User: The target is a GDSL-like Lipase/Acylhydrolase family protein from Mycobacteriaceae.

Target sequence: MAWGEMLDGSDLADTVAPGVQVVADVAAEGRAGYAVPGDHGSVFVDLTARAVKPDDVLVVFFGSRNDQGVDAGLLAEMARNAFDLARRITPAARLLVIGPPWPTADVPESVLQVRDILNATAHGAGAAFVDPIADRWFVDRPDLIGPDGVHPNDAGHAYLADKIAPIIGAQLPRRR

Starting minibinder: QPFDDLTFDIERKDDGTIRLTATRREDDPDPPDVAEFLIRELFLRRIEDPVISIRPYTPEELRELARRRR

Predicted starting complex, target first:
Amino acid sequence: MAWGEMLDGSDLADTVAPGVQVVADVAAEGRAGYAVPGDHGSVFVDLTARAVKPDDVLVVFFGSRNDQGVDAGLLAEMARNAFDLARRITPAARLLVIGPPWPTADVPESVLQVRDILNATAHGAGAAFVDPIADRWFVDRPDLIGPDGVHPNDAGHAYLADKIAPIIGAQLPRRR
Amino acid sequence: QPFDDLTFDIERKDDGTIRLTATRREDDPDPPDVAEFLIRELFLRRIEDPVISIRPYTPEELRELARRRR
């Protein structure tokens, strides 16, 4: 799967809009997880249905602590459902699953369980997995965490941008 | 700045999804570098827990752009 397969780079694309290359569609719902319904009732499989297009090159899933405490079997099943739906909608795209981050090095067992289940489920689906906990994101950086001690502040979101953007770029084919 | 000529658009769709597009006017962009710009803009806007689809323009979208440029 390459950028050129979705665009005829030798005729219309080169003639009309040679510099317009990338579209991102994003579905997000507050407090939603793979298994935990968000503020409007969506779980990640519902978000997948809204965001994923047949001609995708990459689909990225970034869930957080919202699935903390969910039964392991249910979490695995619901995560598999989201990944399988993406595979059905866009069989040629790569899938990337980014596990939950935690604001400190002292990670609750329930969050480690989410990380482990998502890692295993992602690999079963042929998806790449990135592990913010293993990579120590936010560790020793309380300045990046907002007043509730859980959610990143504005600087924390810039930090996420700096971590995630190159990871996503590495999953995408280069023009050549 | 590597993206000085980049035009960036955000649109909220009827189904609640957000569409981000990036257009470069004068360079032949490498799509991963453009995608990295879009992702940075998304997270700077505090998106949490997203599912993100990334793709090129469809042929139909390219034809629509051709009509507008005439």

All structures and binding effects here are computed predictions, with no binder made or measured.

What does T23→Y + R46→K do to the binder?

Model: It scores above the start and becomes the incumbent, the design that subsequent substitutions build on. In the binder's second strand, T23 only grazes target V20, while the larger tyrosine packs against it. In a binder loop, K46 keeps the arginine's salt bridge to target D154 and its contact with H157, but lets go of P152 and N153. Better cover for the nonpolar V20 may explain the gain, though the two substitutions cannot be separated.

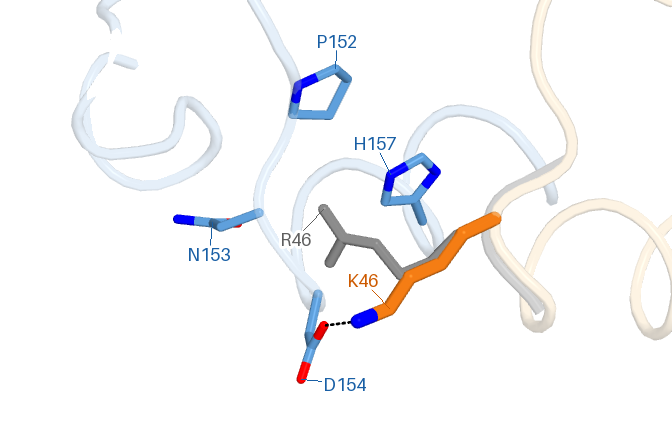
R46→K beside target P152, N153, D154 and H157, with the old side chain gray, the new one orange and target residues blue. In every panel, a dashed line is a polar contact in that particular model; the discussion ignores those that don't recur across predictions.

User: How does E26→R + V51→R fare?

Model: The predicted effect is strongly negative. V51, in the binder's third strand, nestles against target F44, L47 and F61. Arginine keeps these neighbors and the backbone hydrogen bond to target A27, but brings a charge into a hydrophobic patch, which is probably costly. Binder loop position 26 goes from no lasting contact to brushing target A17 and P18.

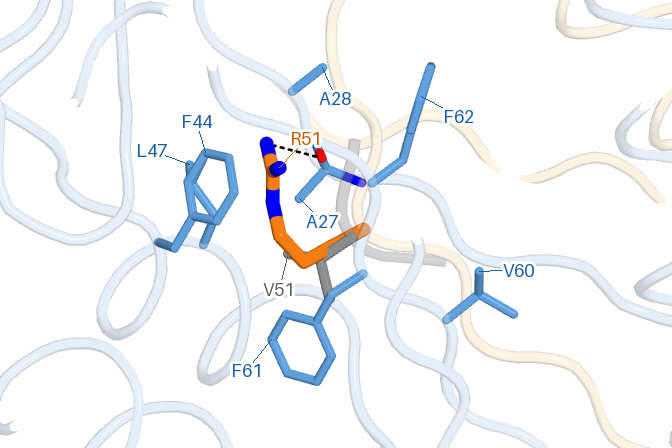
V51→R among target A27, F44, L47 and F61.

User: And R24→L + V51→R?

Model: This design scores far below the incumbent. In the second strand, L24 gains a backbone hydrogen bond to target V20 and packs against V20 and V22, where arginine made only glancing contact. But the binder shifts, and position 51 loses all steady contact with the target, plausibly outweighing that local gain.

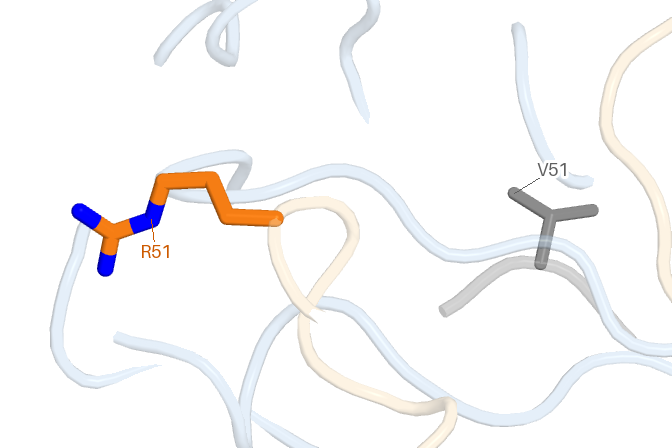
V51→R, with the old binder laid onto the new pose and no target residue near enough to draw.

User: What about R40→K + E48→L + Y57→F + E61→Q?

Model: It scores about level with the incumbent, which stays. In the binder's first helix, K40 still lies against target A161 and A165 but lacks the salt bridge to D162. In the loops, L48 gains packing on target H157, and F57 gains contact with target V23 and a backbone hydrogen bond to Q21. Position 61, in the second helix, has no steady contact either way. Gains and losses may cancel.

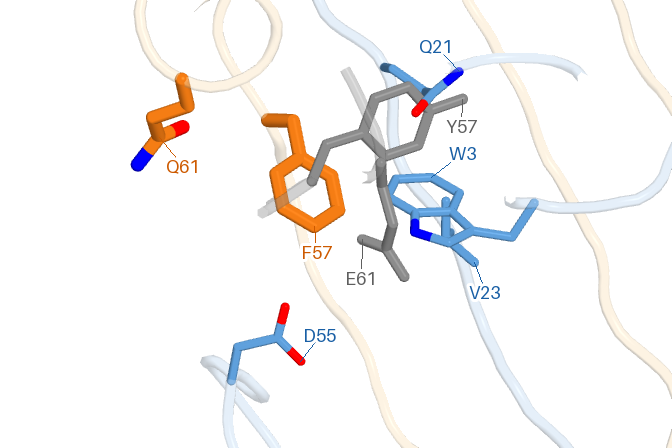
Y57→F + E61→Q with target W3, Q21, V23 and D55, the old binder laid onto the new pose.

User: What happens with R19→V + P32→A + S53→E + Y57→F?

Model: The predicted effect is roughly neutral, so none is kept. V19 gives up the second strand's salt bridge to target D25, and A32, in the first helix, loses target G169. In the third strand, E53 packs more widely than serine, but puts a negative charge near target D25 and D56, where serine hydrogen-bonded to D56. Binder F57 again engages target Q21 and V23, perhaps offsetting these costs.

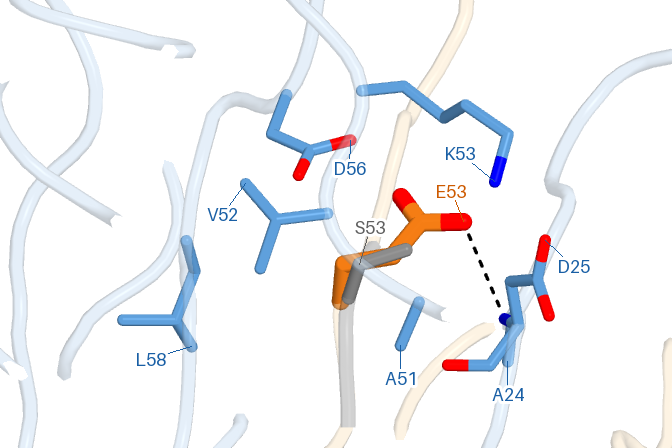
S53→E near target D25, A51, V52 and D56.

User: And R19→V + V51→R?

Model: The pair is predicted to diminish binding greatly. Binder V19 again loses the salt bridge to target D25, while R51 stays against target F44 and F61 but leaves L47. Arginine at 51 fares badly with three different partners, whereas V19 also appears in a neutral design. That suggests the charge at 51 is the main problem, although it is never introduced alone.

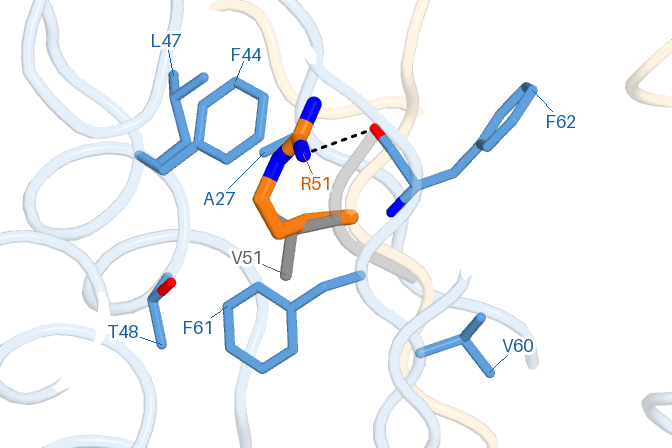
V51→R with target F44, L47, F61 and F62.

User: What does T17→I + R25→P + K46→Q + Y57→F do?

Model: It is predicted to boost binding, and all four enter the incumbent. In the second strand, I17 keeps threonine's contacts with target A27 and R50 and trades V26 for D25 and A51, offering a larger nonpolar surface. Binder F57 packs along target Q21, V22 and V23, where tyrosine scarcely reached Q21. Q46 replaces the salt bridge to target D154 with a hydrogen bond, and loop residue P25 only skims the target. The added packing is a plausible cause, but no single substitution can take the credit, and F57 also occurs in two neutral designs.

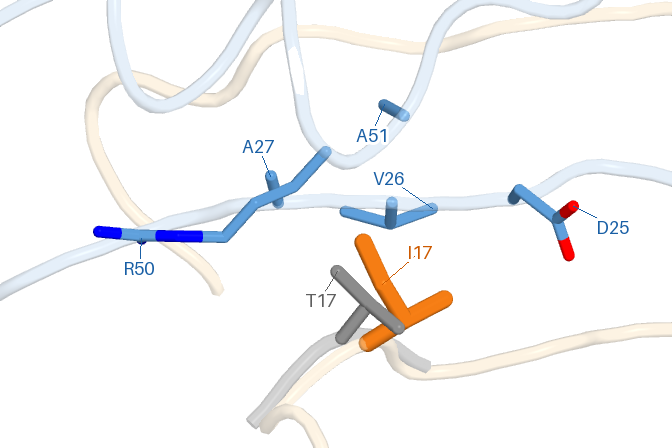
T17→I beside target D25, V26, A27, R50 and A51.

User: How about I17→A + E36→R + F43→Q + R55→S?

Model: That scores far below the incumbent. Binder A17 retains only target R50. In the first helix, F43 lay against target F62, A161 and I164, and the polar glutamine leaves them for H157 and L160. R36, in the same helix, gains a salt bridge to target D162 but loses P166 and G169. In the third strand, S55 keeps its backbone bond to target V23 but packs against D56 instead of V23 and D55. Lost nonpolar packing at several sites is the likely cost.

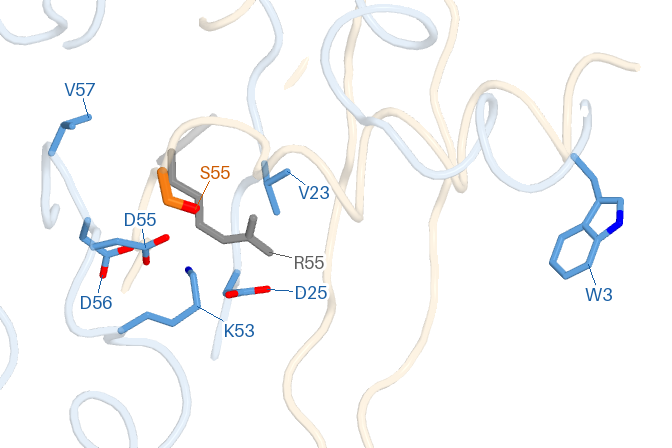
R55→S near target V23, D25, D55 and D56.

User: What comes of D30→L + I39→W?

Model: The predicted effect is large and negative. Leucine at loop position 30 touches target L172 but cannot keep aspartate's salt bridge to R174. In the first helix, I39 fits against target I164, A165 and I168; tryptophan reaches V60 and loses A165. Binder P32 also comes away from target L172 and R174. The bulky ring may unseat the helix, or the missing charge pair may matter more.

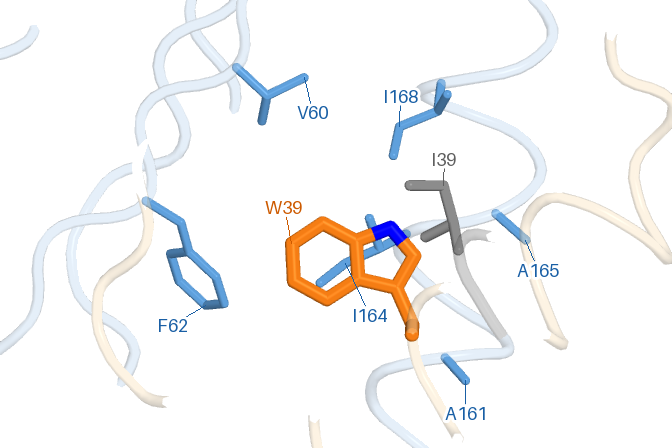
I39→W among target V60, I164, A165 and I168.

User: And F57→Y + L62→D?

Model: Predicted binding is essentially unchanged, and the incumbent stands. Binder Y57 still hydrogen-bonds to target Q21 through the backbone, while its packing moves from Q21, V22 and V23 to V20. In the second helix, D62 exchanges leucine's contacts with target L7 and L12 for G19 and a hydrogen bond to the V20 backbone. This part of the binder seems to tolerate different arrangements.

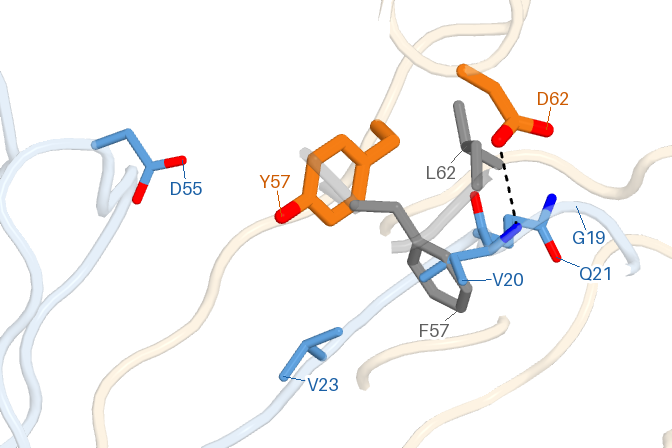
F57→Y + L62→D with target G19, V20, Q21 and V23, the old binder laid onto the new pose.

User: What about L20→F + P29→V?

Model: This design scores above the incumbent and replaces it. In the second strand, F20 keeps leucine's backbone hydrogen bond to target A24 and adds packing against V26. In the following binder loop, V29 rests on target V20, which proline only brushed. Each covers a target valine with a nonpolar side chain, so either or both could account for the gain.

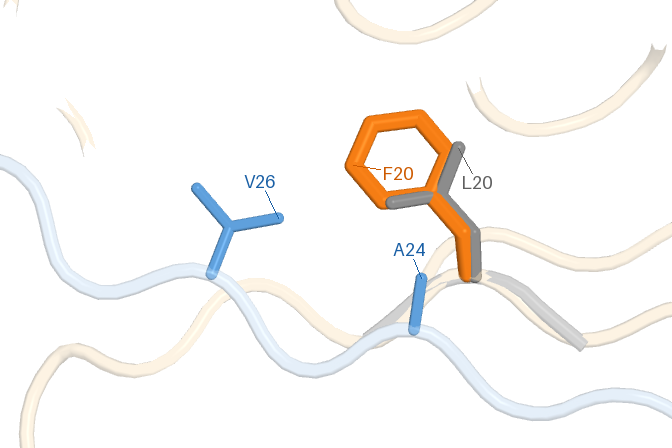
L20→F beside target A24 and V26.

User: How does K13→R + I17→V compare?

Model: It scores about the same and is not adopted. Position 13, in the binder's first strand, has no steady target contact with either side chain. V17 holds target D25 and R50 but drops A27 and A51, suggesting that a smaller branched side chain suffices here.

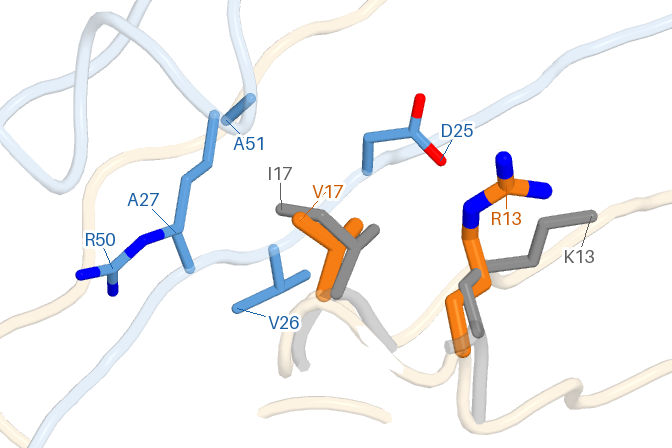
K13→R + I17→V with target D25, A27, R50 and A51.

User: And D15→Y + I54→T?

Model: It is predicted to diminish binding sharply. No reliable pose emerges, so there are no new contacts to interpret. In the incumbent, loop residue D15 hardly meets target R50, whereas third-strand I54 forms backbone bonds with target V57 and L58 and packs against L58 and L172. A smaller, polar threonine may weaken that anchor, but the tyrosine cannot be ruled out.

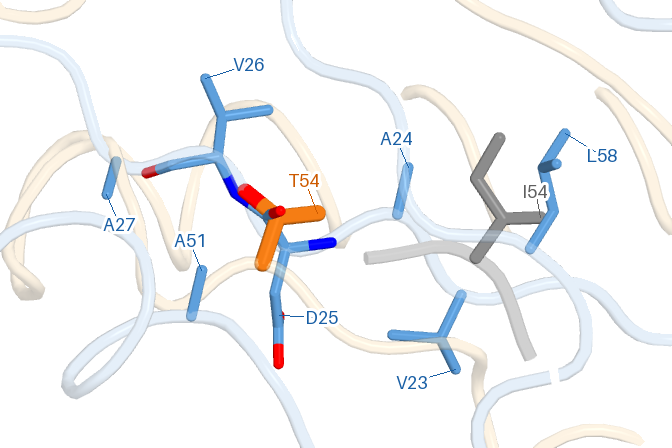
I54→T with the variant laid onto the earlier design's pose, near target V23, D25, A51 and L58.

User: What does E48→Y + F57→N do?

Model: It scores below the incumbent. Loop residue Y48 keeps glutamate's contact with target H157, adding a hydrogen bond to it and packing on H151. Binder N57, however, retains only target Q21 and loses V22 and V23. A small polar side chain probably covers those valines less well than an aromatic ring, though either substitution could be responsible.

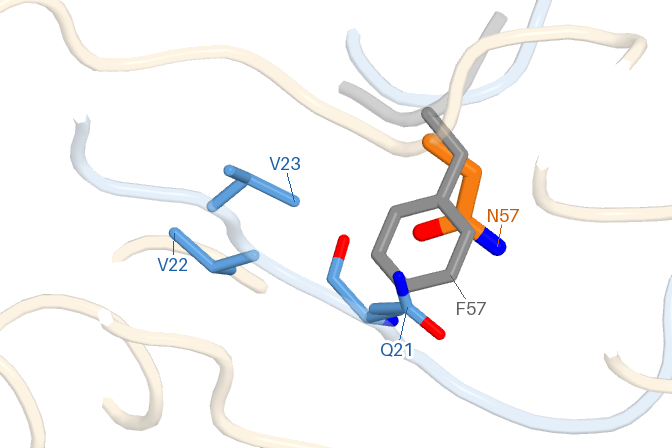
F57→N beside target Q21, V22 and V23.

User: How about Y23→Q + V34→M + I52→R + L62→P?

Model: The predicted effect is strongly negative. In the third strand, I52 both packs against target V60 and pairs with its backbone; R52 has no lasting contact, and the pose shifts. The other changes look milder: binder Q23 still meets target Q21 but loses a hydrogen bond to A17, first-helix M34 keeps target V20 and V22, and position 62 has no steady contact before or after. I suspect the charge at a nonpolar strand position, although it is not isolated.

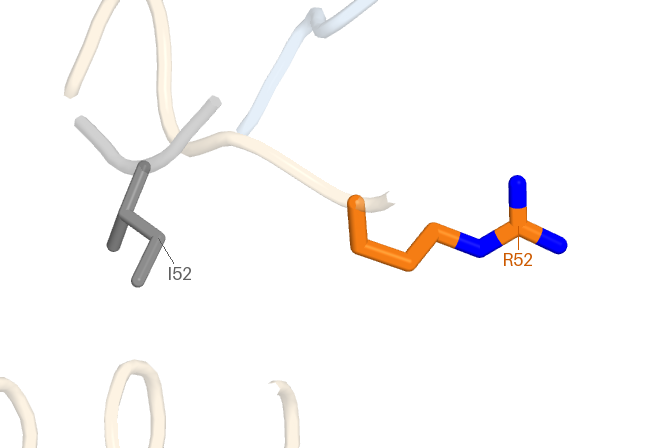
I52→R, with the old binder laid onto the new pose and no target residue near enough to draw.

User: And S53→V + R69→L?

Model: The design scores on a par with the incumbent, which remains. Binder V53 keeps the backbone bond to target D25 and swaps serine's hydrogen bonds to A51 and D56 for broader packing that includes V52 and V59, apparently an even trade. Position 69, in the second helix, has no stable target contact in either design.

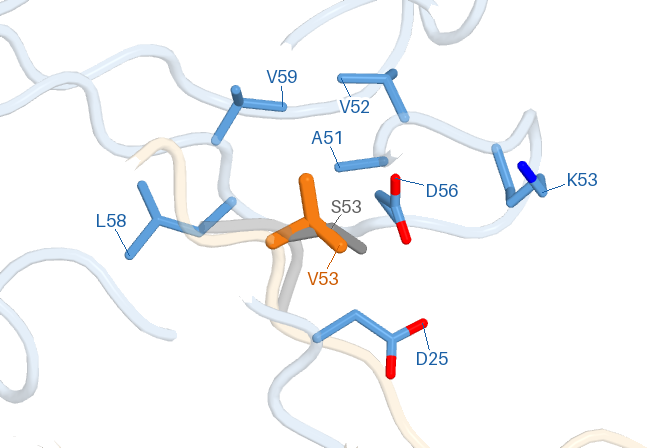
S53→V among target D25, A51, V52, D56 and V59.

User: What happens with R24→L + E48→R?

Model: It is predicted to diminish binding, so neither is kept. Binder L24 preserves the backbone bond to target V20, and R48 moves from target H157 to a hydrogen bond with H151. Elsewhere, binder D27 loses its salt bridge to target R175, while binder R55 gains one to target D55. These contacts do not clearly explain the decline.

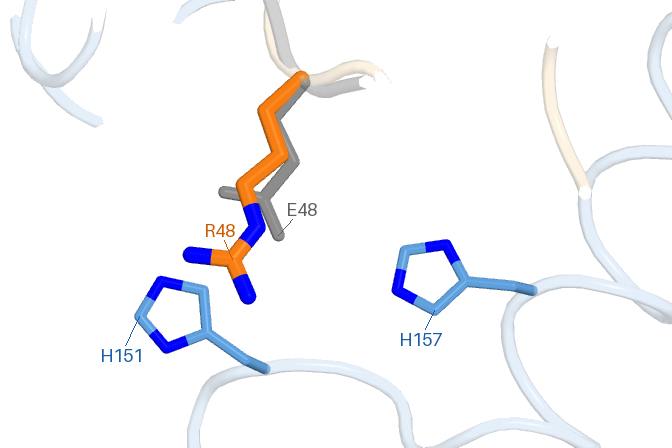
E48→R beside target H151 and H157.

User: Which design is best overall, and what does this target want from a binder?

Model: The best carries T17→I + L20→F + T23→Y + R25→P + P29→V + R46→Q + Y57→F. It scores far above the start, and its interface is predicted with confidence.

Its sequence: QPFDDLTFDIERKDDGIIRFTAYRPEDDVDPPDVAEFLIRELFLRQIEDPVISIRPFTPEELRELARRRR

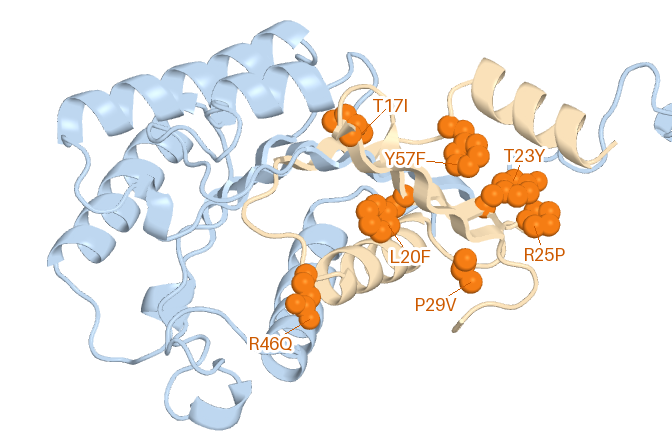
The whole final complex, with the target pale blue, the binder pale orange and side chains that differ from the start as orange spheres.

The predictions favor a binder whose second and third strands pair with the target's backbone, along V20 to A27 and V57 to F62, with nonpolar side chains filling in around them. Binder V51, I52 and I54 appear central, meeting target F44, L47, L58, V60 and F61. In the first helix, I39 and F43 cover the hydrophobic surface around target I164. The favored designs also have a branched nonpolar residue at binder position 17, valine at 29 and aromatic rings at 20, 23 and 57, though these are only ever judged in combination.

Around this core, the best design pairs binder D27, D30 and D33 with target R174 or R175, binder R19 and R55 with target D25, and binder R40 with target D162. A hydrogen-bond donor at 46 seems enough for target D154, and binder positions 13, 53, 61 and 69 look tolerant. The predictions disfavor designs with arginine at 51 or 52, polar residues at 43 or 54, asparagine at 57, or tryptophan at 39 together with loss of the acid at 30.